# Nanobody mutations against a Psychrobacter surface-adhesin E family protein

Target sequence: MKKLAILAVAGLMSVTASAKNWALISQTSKADFYIDLDSIDFSGRYPQAFIKYAYNQVRMPAADGIKFNEAVVLHQFDCKSRPMRLKSLSVLYKLNGVVAYHVSSPDDWIIYYLGTASEDITKFICSY

Starting nanobody (numbered sequentially, not by an antibody scheme): EVQLVESGGGLVQAGGSLRLSCVASGISEFSDVMAWYRQPPGNERDWVATIHGDSTDYADSVKGRFTVSRDNAKNTLYLQMNSLEPEDTATYYCWDELFWIWGQGTLVTVSS

The two are predicted to dock like this:
Amino acid sequence: MKKLAILAVAGLMSVTASAKNWALISQTSKADFYIDLDSIDFSGRYPQAFIKYAYNQVRMPAADGIKFNEAVVLHQFDCKSRPMRLKSLSVLYKLNGVVAYHVSSPDDWIIYYLGTASEDITKFICSY
Amino acid sequence: EVQLVESGGGLVQAGGSLRLSCVASGISEFSDVMAWYRQPPGNERDWVATIHGDSTDYADSVKGRFTVSRDNAKNTLYLQMNSLEPEDTATYYCWDELFWIWGQGTLVTVSS
């Protein structure tokens, strides 16, 4: 497994934790998907990482008028199940970098389907 | 708030049929990838069917009995459930990959 080599002084790197290392891992006609390479965490039972969904346009307002063009999802992955699966622990919806809406409740597992962004994301992290 | 709203659940006798619907509220279009899941009482949520563009796939337990489809003009996802068995009793949820959202669910009870 290849890891990013990160040289850090704990206090200084904690302050710079807002500097993200986004890598493009999947593209669809409606969104590009990035992983924050610095967020990848294998310490628990299920690996985790932040995934950015960068939408190709501002998405339509909900009934309450919330608009967004980006979502940052904390995904958790089950690399041992067959088929492999992922879920969301939280979602932060943003409009032009400003938080518009936050979902902090974990959801349930999704199995991915062939040829999808969820497949690309899951295979990336589970082969990392 | 973006929402998916399921409907069409209810009580049905074994061998019967139901058609579930999932309608987007606050979304102008569904993603290319949508799915149905179900949660039997006291159990984890299980995959039922996925639609990706024109392609569909099903859990083995429902193949040949359930059909997922959609009407993009109406932003509506459907699940046609035939030859229902008591083991199909569950709350059925729709899910959308693009926005990573779930509906609130619709209860299906199949009596023997």

All structures and binding effects here are computed predictions, not experimental findings.

## V33R/L98T/W100F

If I introduce V33R/L98T/W100F, does binding go down?

Yes, it is predicted to drop sharply, so the starting design remains the current lead. In that design, CDR1's V33 touches target T116, CDR3's L98 meets target K30 and Y55, and W100 nestles among target H75, L86, K87, S88 and I110. The mutant cannot be placed reliably, and no single mutation can be blamed.

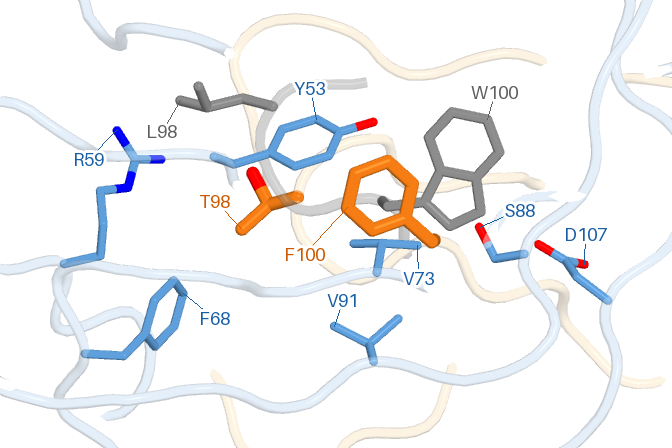
W100F and L98T (old side chains gray, new orange) are shown with target residues in blue, including Y53, F68 and D107. In every panel, a dashed line is a polar contact in that particular model; the text counts only contacts that most of the models share.

## G26L

Imagine a binder that differs from the current lead only by G26L. How would its affinity compare?

Predicted affinity is higher, and G26L is kept. In CDR1, glycine only grazes target M60, P61 and A62, whereas leucine rests against target P61 and A63. These small nonpolar loop residues probably suit a hydrophobic partner.

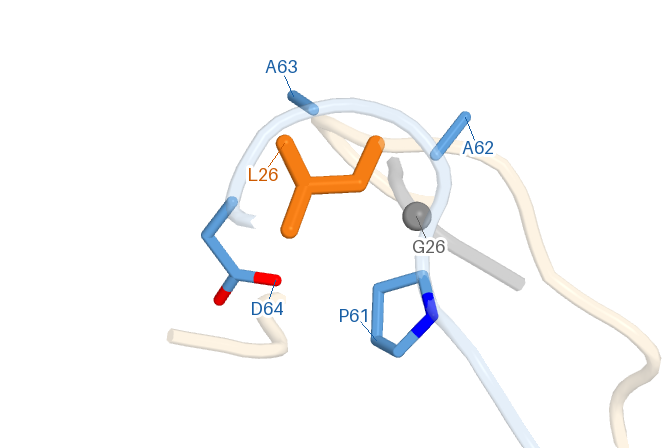
G26L is shown with target P61, A62, A63 and D64.

## V33I

After V33I, how well does this binder bind?

Probably far less well than before. Isoleucine still touches target T116, but the binder's H52 loses its packing against target G115 and T116. The extra carbon may crowd a tight junction between CDR1 and CDR2.

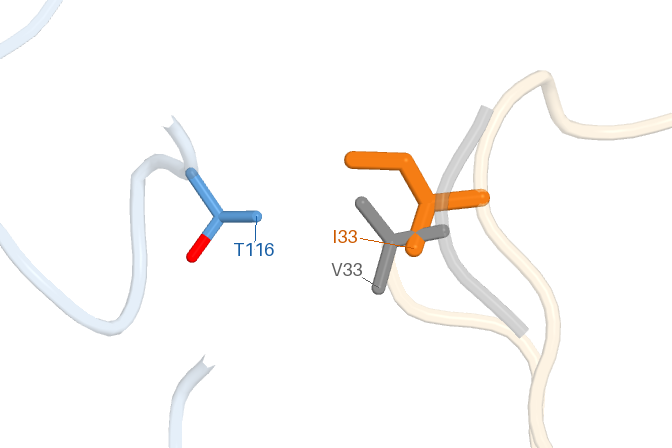
V33I is shown with target T116.

## F99W

If I make F99W, does binding weaken?

Yes, the prediction is weaker binding. In CDR3, tryptophan retains the contact with target F68 and the backbone hydrogen bond to target Y93, but gives up target Y55 and R59. Binder E1 and V2 also lose target Y101 and P61, respectively, although binder E44 gains a salt bridge with target R85. The larger ring seems to fit less well.

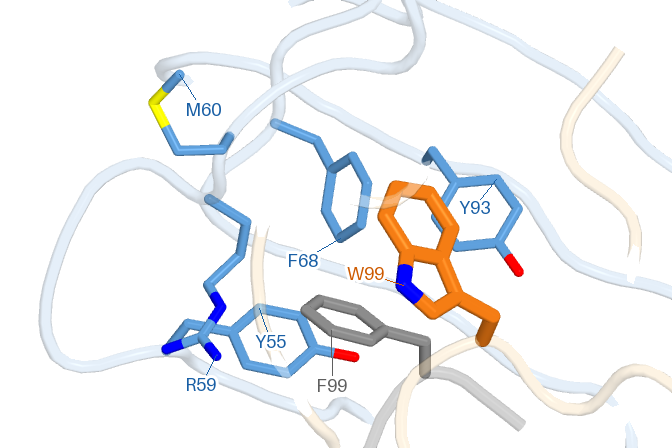
F99W is shown with target Y55, R59, F68 and Y93.

## L98I

Suppose the current lead carries L98I. How would its affinity compare?

It is expected to be lower. Isoleucine keeps leucine's packing and backbone hydrogen bond with target Y55, but trades target K30 for T28, A31 and F33. Despite some gains elsewhere, binder F30 loses its backbone hydrogen bond to target K30, and binder W102 stops packing against target D108. Branching nearer the backbone may shift how the loop sits.

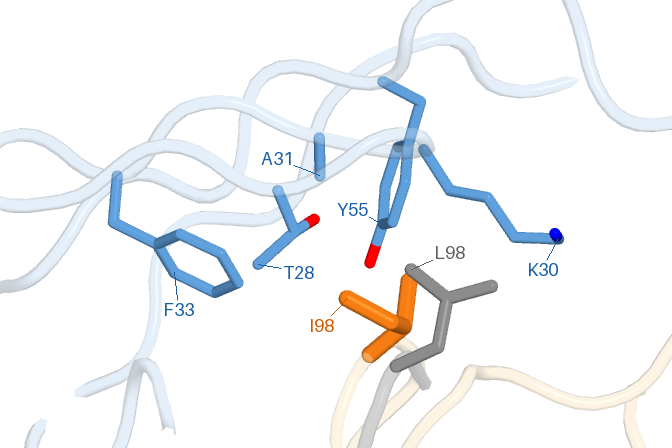
L98I is shown with target T28, K30, A31, F33 and Y55.

## E29D/H52V/T56R

With E29D/H52V/T56R in place, how well does the nanobody bind?

Probably better, and all three mutations are carried forward. CDR1's shorter D29 preserves the salt bridges to target K30 and R59. In CDR2, V52 still lies against target Y113 and T116, without histidine's G115 contact or hydrogen bond to the L114 backbone. R56, like threonine, only skims target Y113. The contacts do not explain the gain, and no mutation can be credited alone.

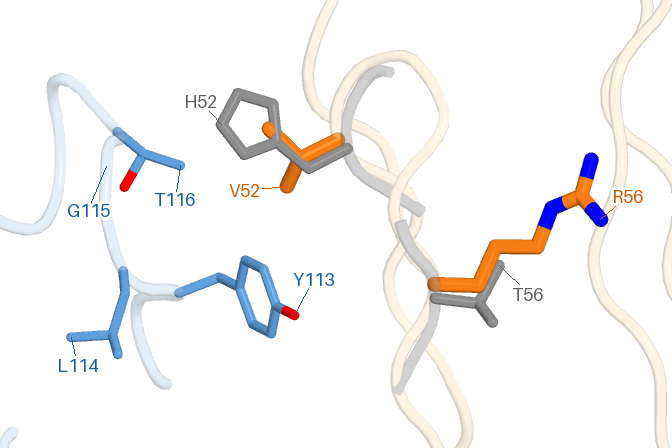
H52V and T56R are shown with target Y113, L114, G115 and T116.

## E97A/L98S/I101P

If I introduce E97A/L98S/I101P, does binding go down?

Yes, steeply in the model, which finds no dependable binding arrangement. In this CDR3 stretch, alanine cannot reproduce E97's hydrogen bonds to target S118, and serine lacks L98's hydrophobic bulk. I101 hardly touches target Y93, but proline could distort the loop. Any of these might contribute.

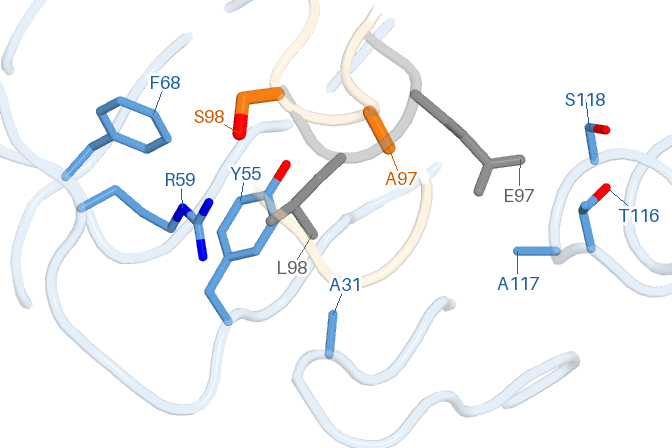
L98S and E97A are shown with target Y55, T116, A117 and S118.

## E97N

Picture the current lead with only E97N changed. How would its affinity compare?

Predicted affinity is much lower. Glutamate hydrogen-bonds to both the side chain and backbone of target S118, while asparagine merely brushes target S118 and Y53. Binder L26 also loses target A63, though binder D29 gains contacts. Glutamate's reach, charge or both appear important at this target helix.

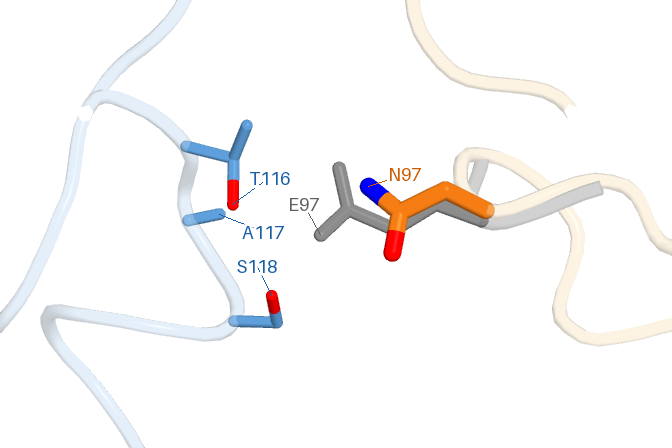
E97N is shown with target T116, A117 and S118.

## L26G/S28D/W100Y

After L26G/S28D/W100Y, how well does this binder bind?

Probably much less well. Returning to glycine removes the packing against target A63, while D28 adds a salt bridge with target R59. Y100 keeps tryptophan's packing partners and adds target Y53, but hydrogen-bonds to the target's L86 backbone instead of D107. The step undoes an earlier gain, so tyrosine's share of the loss is unclear.

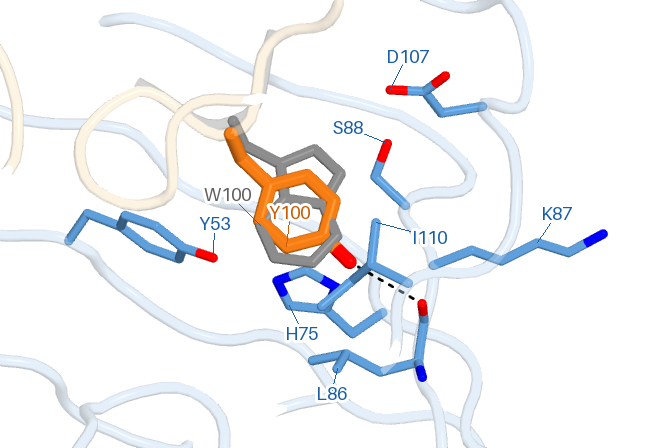
W100Y is shown with target Y53, H75, L86, D107 and I110.

## W100D

If I make W100D on its own, does binding fall?

Yes, a large fall is predicted, and the binder has no reliable placement. Aspartate offers neither tryptophan's broad surface nor its hydrogen-bond donor for target D107. That acidic residue may also repel it.

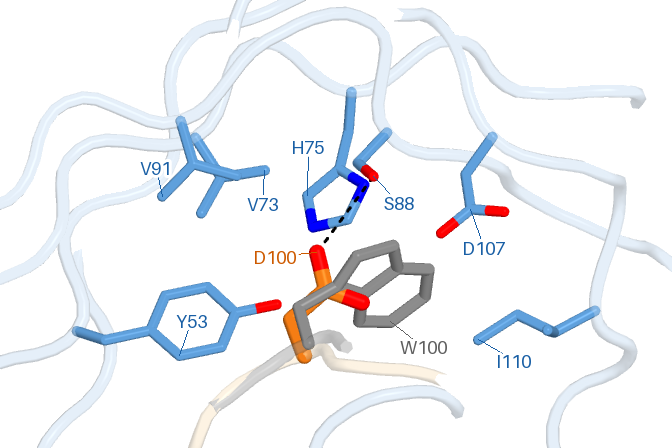
W100D is shown with target H75, S88, D107 and I110.

## W100M

Imagine the current lead with W100M alone. How would its affinity compare?

The computed affinity is far lower. Methionine leaves tryptophan's site for target Y53, V73 and V91, and binder F99 loses target Y55. Hydrophobicity alone seems unable to replace a flat ring that also hydrogen-bonds to target D107.

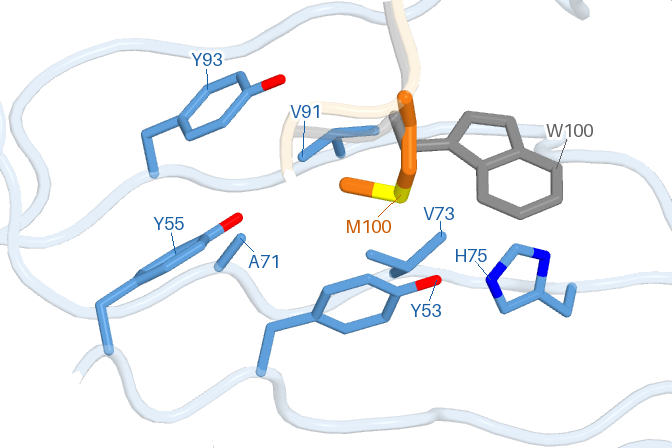
W100M is shown with target Y53, V73, H75 and V91.

## V52Y/R56Q/F99I

Once V52Y/R56Q/F99I is introduced, how well does it bind?

Probably far more weakly. Y52 keeps target Y113 but loses T116, and Q56 makes no lasting contact. I99 touches target P61 in place of Y55, R59 and F68, and loses the backbone hydrogen bond to target Y93. Binder R45 and W102 also stop packing against target D108, despite new contacts elsewhere. Losing the aromatic ring at 99 is a plausible cause, though this step does not isolate it.

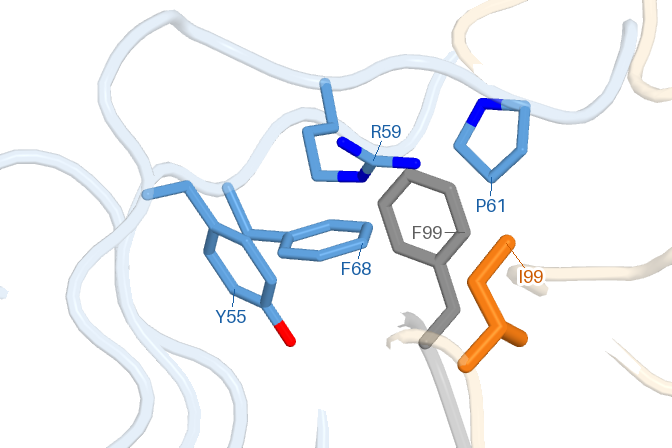
F99I is shown with target Y55, R59, P61 and F68.

## V52T/E97D/L98F

If I introduce V52T/E97D/L98F, does binding decline?

Yes, heavily by prediction, and the complex cannot be modelled with confidence. Threonine adds polarity beside target Y113, aspartate shortens the reach toward target S118, and phenylalanine adds bulk by target K30 and Y55. Their effects cannot be separated.

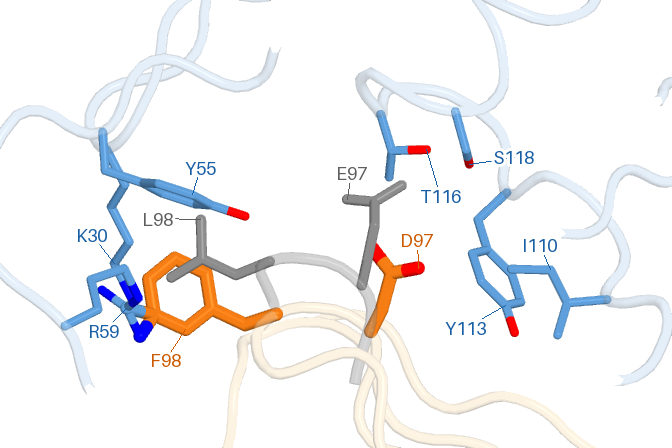
L98F and E97D are shown with target K30, Y55 and S118.

## D57G

Consider a version differing only by D57G. How would its affinity compare?

It is predicted to be higher, making this the current lead. CDR2's aspartate lies against target Y113, which glycine scarcely reaches. Elsewhere, binder S25 gains a backbone hydrogen bond with target A62 and binder E97 meets target A117, while binder L26 leaves target A63. Removing a charge beside the ring, or loosening the loop, may let the nanobody settle better.

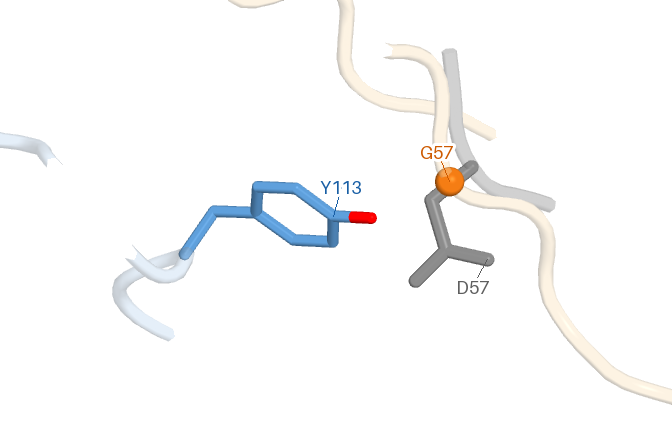
D57G is shown with target Y113.

## D32I/T50L/V52I

After D32I/T50L/V52I, how well does this binder bind?

Probably far less well, with no trustworthy modelled complex. I32 cannot form aspartate's salt bridge with target K30. L50 and I52 enlarge side chains already touching target Y113. Lost charge pairing, crowding or both could be responsible.

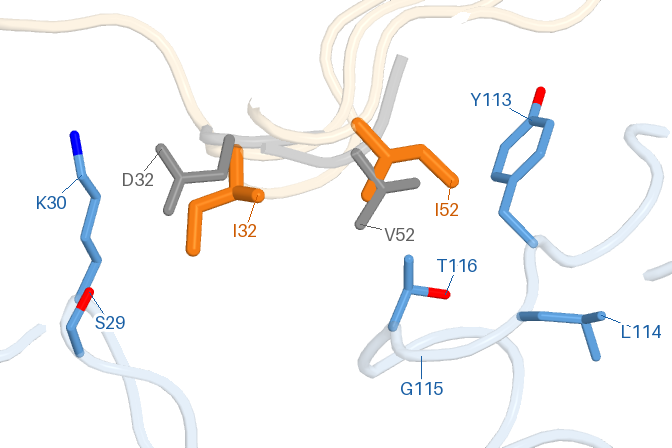
V52I and D32I are shown with target K30, Y113 and T116.

## W100K

If I make W100K, does binding go down?

Yes, it is predicted to plunge, leaving the binder's position uncertain. Lysine could in principle pair with target D107, but its thin, charged chain probably cannot replace tryptophan's packing against target H75, L86 and I110.

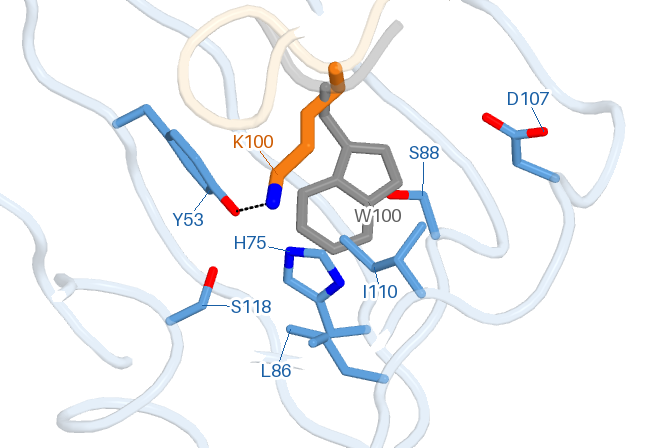
W100K is shown with target H75, L86, D107 and I110.

## What this target wants

The best design carries G26L/E29D/H52V/T56R/D57G and is predicted to bind far better than the start, with a confidently modelled interface.

Its sequence: EVQLVESGGGLVQAGGSLRLSCVASLISDFSDVMAWYRQPPGNERDWVATIVGDSRGYADSVKGRFTVSRDNAKNTLYLQMNSLEPEDTATYYCWDELFWIWGQGTLVTVSS

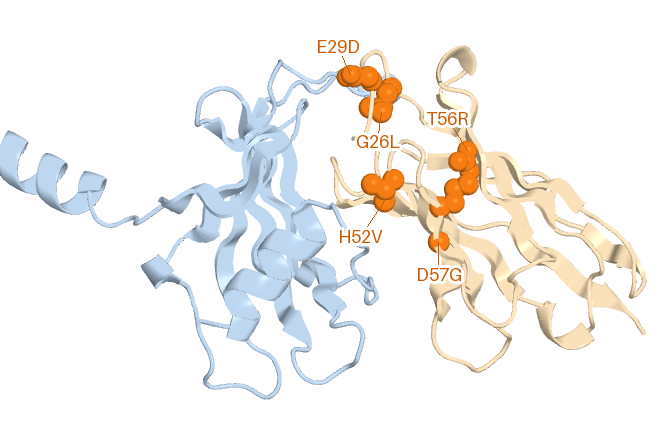
The final complex shows the target in pale blue, the binder in pale orange and the side chains changed from the start as orange spheres.

The predictions favor preserving CDR3: glutamate at 97 for hydrogen bonds to target S118, leucine at 98 and phenylalanine at 99 against target Y55, and tryptophan at 100 for broad packing and a hydrogen bond to target D107. Binder Y37, W47, W95 and W102 surround target I110 and I111, and binder R45 pairs with target D108, though these positions are untested.

Around that core, the models favor acidic residues at binder 29 and 32 facing target K30, and compact side chains at 33, 50, 52 and 57 along target Y113 to T116. Within these groups, only 33 and 57 are tested alone. Leucine at 26 is favored over glycine, although its packing does not persist in the final model.

The predictions argue against replacing W100, shortening E97 or enlarging V33. Even the conservative L98I and F99W weaken modelled binding, which suggests that exact shape matters here as much as chemical class.